The starting design was a 69-residue minibinder set against an ACT domain-containing protein from Candidatus Lokiarchaeota.

Target sequence: MEQDEQEEKKQISYGKLMQKKDFDENTFIPNSVREKIKNTPFYLFIFIPADDLIKLSIFPCQNSDVKKILIRLKEFSPDLVKGISDVLKKFNLDIGTIHTTGLCFEAINCFYETYIDAATLREKNISIEKVRDEFLHVQRVREVKIIDIDIDSN

Starting binder sequence: NKSPPITVIVTFKGKKKKIEKKAKKILKGLRELEFEILSVKRKVKKMKGKPDDEVETTFTFTIRDISDQ

This is the structural model for those sequences.
Amino acid sequence: MEQDEQEEKKQISYGKLMQKKDFDENTFIPNSVREKIKNTPFYLFIFIPADDLIKLSIFPCQNSDVKKILIRLKEFSPDLVKGISDVLKKFNLDIGTIHTTGLCFEAINCFYETYIDAATLREKNISIEKVRDEFLHVQRVREVKIIDIDIDSN
Amino acid sequence: NKSPPITVIVTFKGKKKKIEKKAKKILKGLRELEFEILSVKRKVKKMKGKPDDEVETTFTFTIRDISDQ
Repeated sequence: MEQDEQEEKKQISYGKLMQKKDFDENTFIPNSVREKIKNTPFYLFIFIPADDLIKLSIFPCQNSDVKKILIRLKEFSPDLVKGISDVLKKFNLDIGTIHTTGLCFEAINCFYETYIDAATLREKNISIEKVRDEFLHVQRVREVKIIDIDIDSN
Repeated sequence: NKSPPITVIVTFKGKKKKIEKKAKKILKGLRELEFEILSVKRKVKKMKGKPDDEVETTFTFTIRDISDQ
């Protein structure tokens, strides 16, 4: 799908949203494990490829408006992590944050990914472009992409 | 009410002692900015064609922003 020069380092993870109906009908998750997860209308699947395996995390979600914010960074620092966290708090997205991961190679070419439930944006009539612009004003941020996570990728 | 954990994965190459100093500086900075350190994991890997004291270390920091708590 990606023919980018940094194809495998451009995204750390891959998300897919599943409706409860399809999740309940799924048979590859043992029943004893399935029983431990909270009952919600949706479930976010986050796939993280590693050396010889794929890590899968499953998060219960109340809403289907899930977005992935992909941030490319020039240089890693604790101040940068705080800047990103502060933008999320500004828009009340920290409450809706599902999963956040950053990856840095030698403190350069850093990639920061956060999955959010964007219901707060809709409720407050806040445009996603305003959120993108705020992230772009964080020091050392080079690029911000916002990706909608599909419910039914098939 | 709690901010969800944030995972930060940082890879360094170089001498083991220098790498640990960089990680210590990062952790100090995170604490000063009111992040709680939930865990620190490391994976050390030898680098091909390098002396044994030159390694690649991948740190996985799991942290939480507690500035509003």

The binder's first strand paired with the edge of a target sheet, with T7, I9 and T11 making backbone hydrogen bonds along target T100, G102, C104 and E106. Beside this seam, binder V8, V10 and I26 gathered around target F76, while L30, L33 and F35 lay against the target helix bearing P78, V81 and K82. Binder D65 and S67 made polar contacts with target K82 and K89. All structures and outcomes here were computed, with no affinity measurements behind them.

The first mutant was G29F, at a helix glycine that only grazed target P78. Taken on its own, G29F appeared to disfavor predicted binding. The new ring rested on target P78 and D79, so added contact was not enough; a greasy ring may have been a poor neighbor for the aspartate.

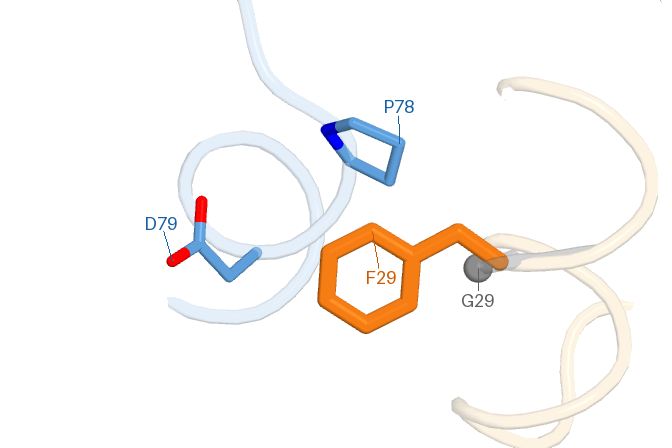
G29F near target P78 and D79, with the old side chain in gray, the new one in orange and target residues in blue. These views use one predicted model apiece and draw its polar contacts as dashes; the text follows the consensus of the predictions, so the two can differ.

I9M changed a strand residue that paired with target G102 and C104 and leaned on L103. The modelled interaction kept about the strength of the running best. Methionine preserved those contacts, and binder K45 gained a salt bridge to target D51. Another nonpolar chain apparently served as well, and I9 stayed.

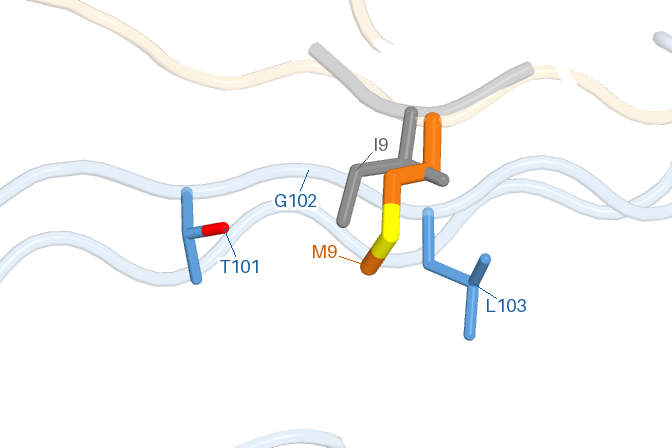
I9M beside target T101, G102 and L103.

In S3K/I6Y/I9E/L30Q, the outgoing binder residues had brushed target K89 and D94 (S3) or rested on T100 (I6), L103 (I9) and P78 (L30). This mutant brought a large loss of predicted affinity. No reliable pose emerged. Making two nonpolar contacts polar was a plausible cause, but no single mutation could be blamed.

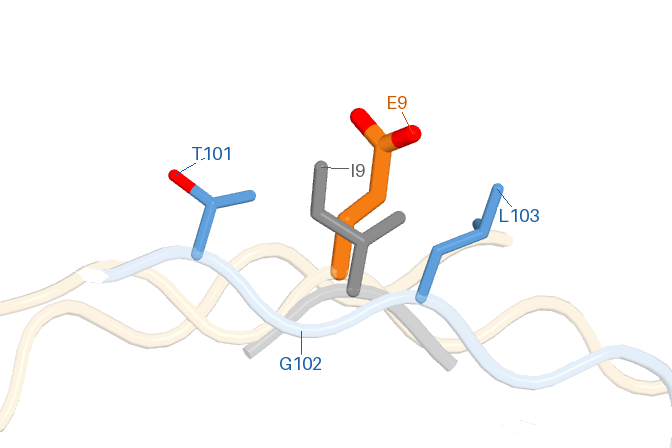
I9E, overlaid on the earlier pose, beside target T101, G102 and L103.

K13V replaced a lysine lying against target E106. It was predicted to leave the binder about as able to bind, and was not kept. Valine touched target F105 and hydrogen-bonded to E106 through its backbone, while binder L33 lost target K82. The charge at position 13 seemed dispensable.

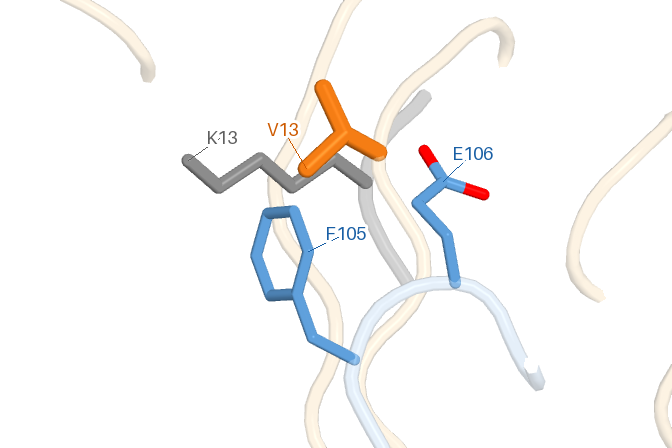
K13V with target F105 and E106.

L30P altered the helix leucine resting on target P78. By itself, it appeared to disfavor predicted binding strongly. The complex could not be modelled with confidence. Proline lacks a backbone amide hydrogen and probably disrupted the binder's helix.

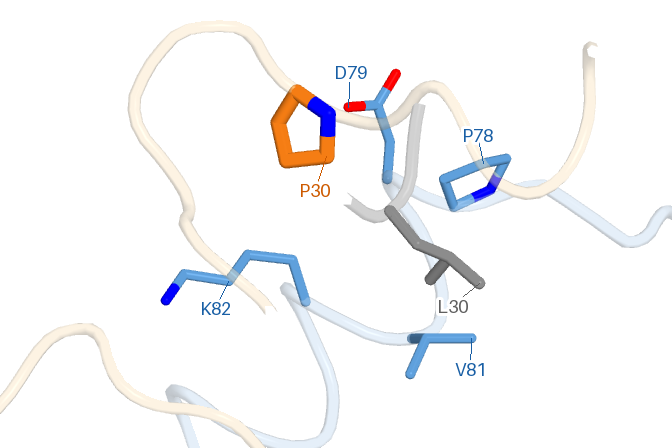
L30P, overlaid on the earlier pose, near target P78, D79, V81 and K82.

Next came T7E/V8F/V10I/V55E. Binder T7 had touched target T101, V8 and V10 had met F76, V10 also C104, and V55 had no lasting contact. The computed interaction roughly matched the running best, which stayed. E7 kept the backbone pairing but lost target T101, F8 added G102, I10 added A107, and binder D68 reached K89. There seemed to be room for larger side chains around target F76, though gains and losses may have cancelled.

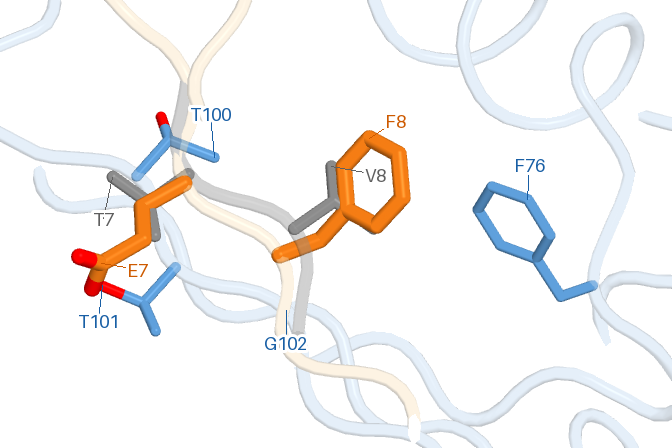
V8F and T7E with target F76, T100, T101 and G102.

P5M/V10F/T11D/D65K ranged more widely. Binder P5 had skimmed target T100, V10 had met F76 and C104, T11 had touched F105, and D65 had formed salt bridges with K82 and K89. Predicted affinity fell sharply. F10 added target A107, but D11 left F105, K65 found no stable partner, and the binder's S67 hydrogen bonds and K43 salt bridge disappeared. Reversing a charge beside two target lysines was a likely contributor, though it was never tested alone.

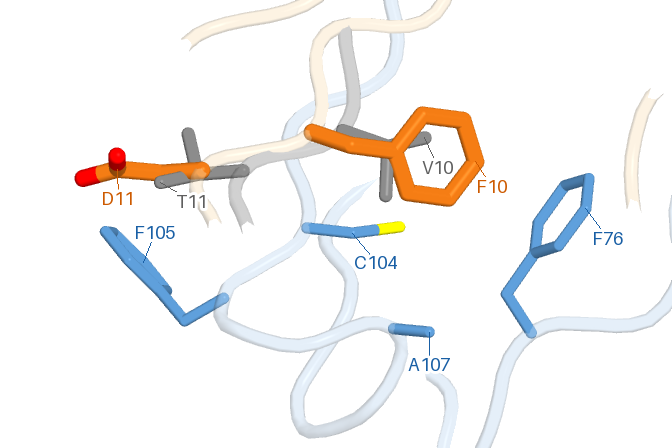
T11D and V10F with target F76, C104, F105 and A107.

I9V/V10L/L30Q/L33F changed the residues on target L103 (I9), F76 and C104 (V10), P78 (L30), and P78, D79 and K82 (L33). The binder was expected to be less able to bind. Those contacts persisted, and Q30 added target V81 and a hydrogen bond to the P78 backbone, while binder K43 lost target D51. Burying a polar amide may have been costly, but the contacts did not settle the cause.

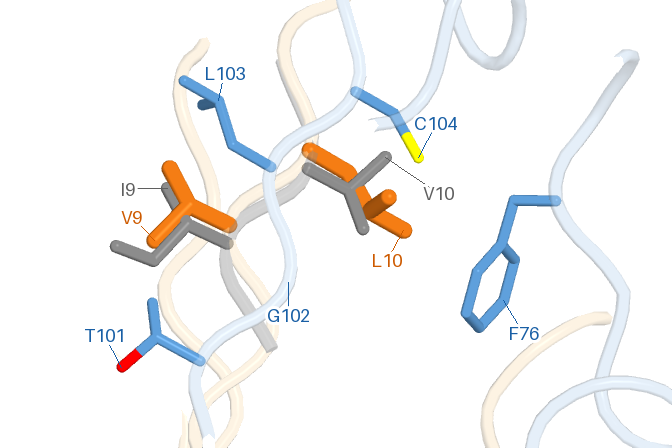
I9V and V10L with target F76, T101, G102, L103 and C104.

L30F returned to the leucine whose contact was target P78. Taken alone, it appeared to favor predicted binding and became the running best. The ring spanned target F76, P78 and V81, probably filling a nonpolar hollow that leucine only partly occupied. The gain came despite losing the salt bridge from binder K43 to target D51.

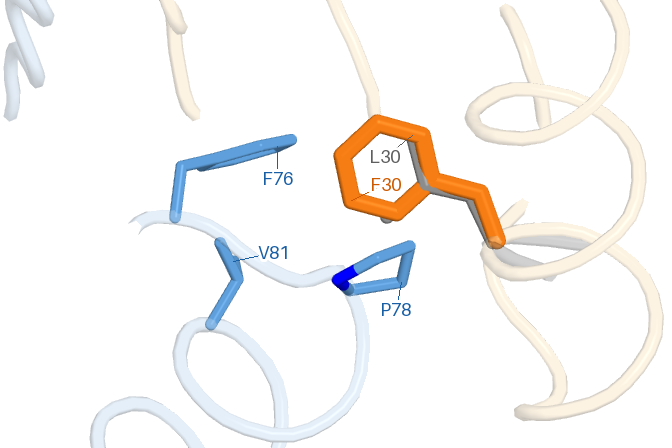
L30F with target F76, P78 and V81.

K13R was made on this new background, where the lysine both touched target E106 and formed a salt bridge with it. The modelled interaction held about level, so K13 remained. Arginine traded the bridge for a backbone hydrogen bond to target E106 and contact with F105, and binder F12 met E106. As with valine, the position seemed tolerant.

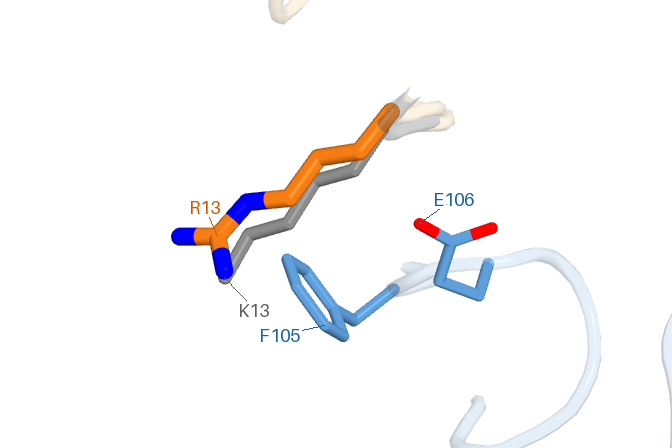
K13R with target F105 and E106.

In K2L/V8I/V10L/T11I, binder K2 had no regular partner, V8 touched target F76, V10 touched F76, C104 and A107, and T11 now made only backbone bonds to C104 and E106. The mutant gave a predicted affinity gain and became the running best. I8 and L10 stayed on target F76, I11 reached F105, and L2 remained off the interface. Contacts with target A107 and the K13 salt bridge were lost. Larger nonpolar side chains probably fitted the seam more snugly, but the credit belonged to the set, and V10L had also appeared in a mutant predicted to be weaker.

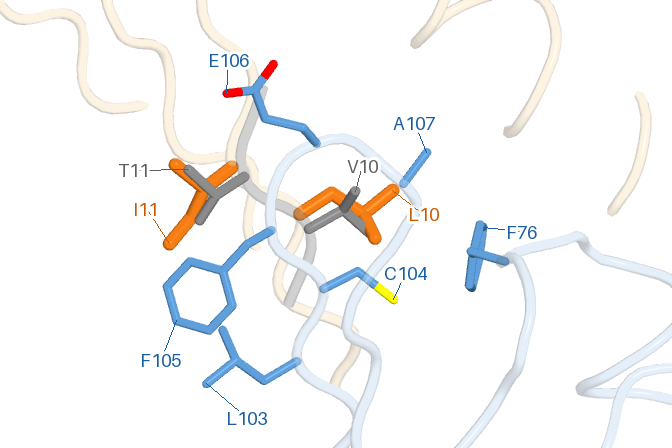
T11I and V10L with target F76, L103, C104, F105, E106 and A107.

F30I replaced the ring spanning target F76, P78 and V81. It was predicted to leave the binder far less able to bind. Isoleucine reached only target P78, and binder L33 and D65 both lost their hold on K82. Being hydrophobic was apparently insufficient here without the reach of the ring.

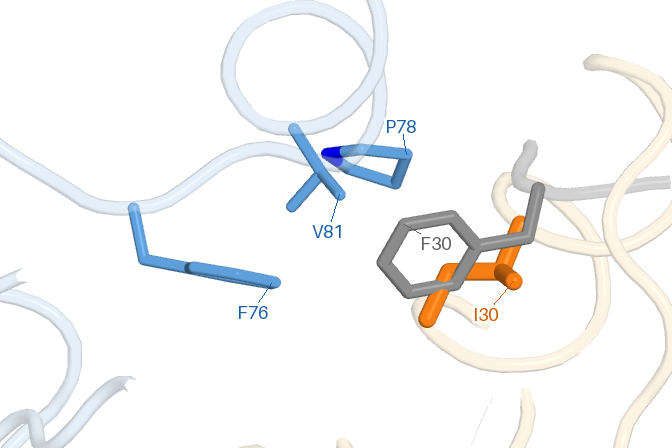
F30I with target F76, P78 and V81.

I6V/I9R/I11T/K13N ran along the first strand, where the old residues touched target T100 and Y112 (I6), L103 (I9), F105 (I11) and E106 (K13). Together, the mutations appeared to disfavor predicted binding. Backbone pairing survived and binder I8 gained target V81, but T11 lost F105 and R9 placed a charged side chain against L103. Either might have contributed.

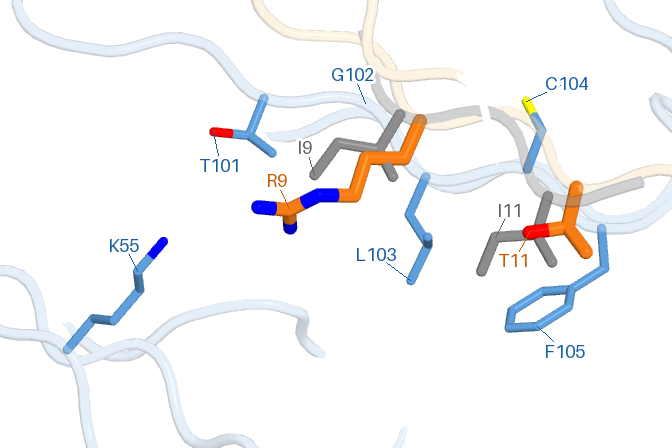
I9R and I11T with target K55, T101, G102, L103, C104 and F105.

S3T changed a loop serine in glancing contact with target K89 and D94. The computed interaction kept roughly the strength of the running best, and the mutation was dropped. Threonine merely brushed target D94, consistent with a peripheral position.

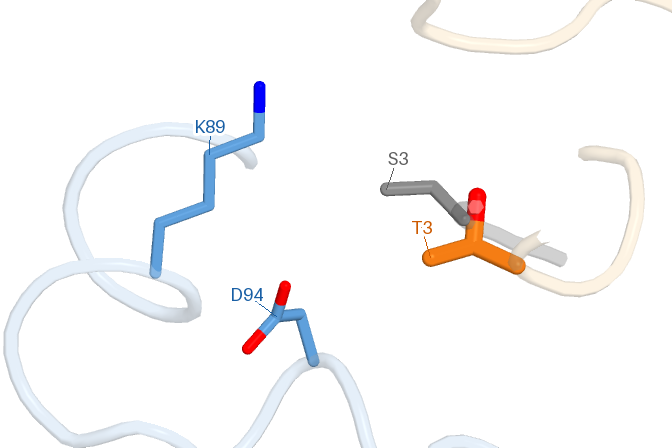
S3T near target K89 and D94.

I6Q/I9N/L33K/F35M replaced nonpolar residues on target T100 and Y112 (I6), L103 (I9), P78, D79 and K82 (L33), and V81 and K82 (F35). The result was a large predicted affinity loss. Q6 hydrogen-bonded to target Y112, N9 to the G102 backbone, and K33 formed a salt bridge with D79 while leaving K82; M35 kept its partners. The new polar bonds probably failed to repay the lost hydrophobic burial.

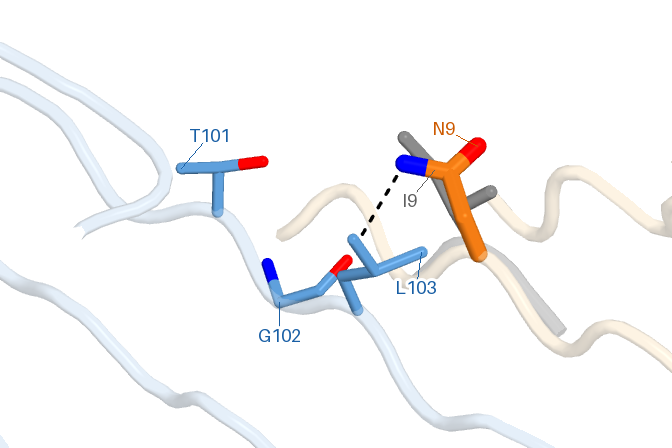
I9N beside target T101, G102 and L103.

F35W enlarged the ring lying on target V81 and K82. The binder was predicted to be less able to bind. Tryptophan held target V81 but swapped K82 for S85, while binder I6 lost Y112, L33 lost D79, and D65 lost its K82 salt bridge. The bulkier ring seemed to nudge its neighbors out of place.

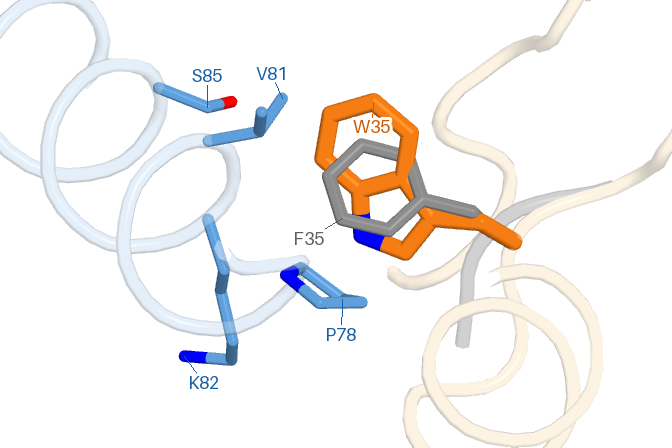
F35W with target P78, V81, K82 and S85.

The best design overall carried K2L/V8I/V10L/T11I/L30F. It was predicted to bind far better than the start, with a confidently modelled interface.

Final binder sequence: NLSPPITIILIFKGKKKKIEKKAKKILKGFRELEFEILSVKRKVKKMKGKPDDEVETTFTFTIRDISDQ

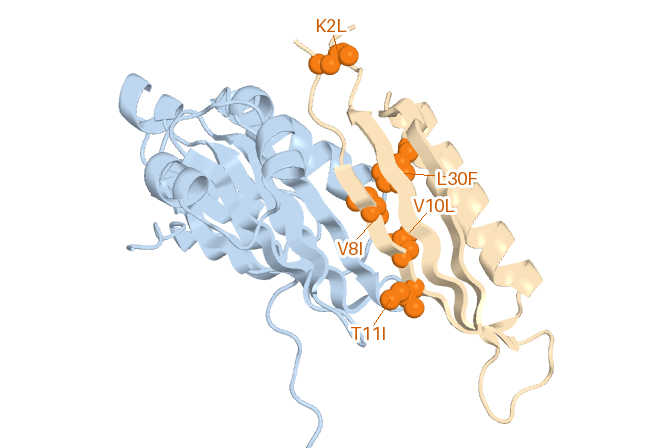
The final complex, with the target in pale blue, the binder in pale orange and side chains that differ from the start as orange spheres.

The predictions favored a binder strand paired with target T100 through E106 and lined with nonpolar side chains: I6 on target T100 and Y112, I8 and L10 on F76, isoleucine or methionine at 9 on L103, and I11 on F105. The clearest single preference was phenylalanine at binder position 30, spanning target F76, P78 and V81. Nearby, the best design kept L33 and F35 against the target helix and acidic D65 facing target K82 and K89, while binder positions 3 and 13 tolerated the single changes tried. The predictions weighed against proline or isoleucine at 30, phenylalanine at 29 and tryptophan at 35. With less certainty, because the mutations came in groups, they also disfavored lysine at 65 and polar replacements at the nonpolar contacts, even when these made new hydrogen bonds.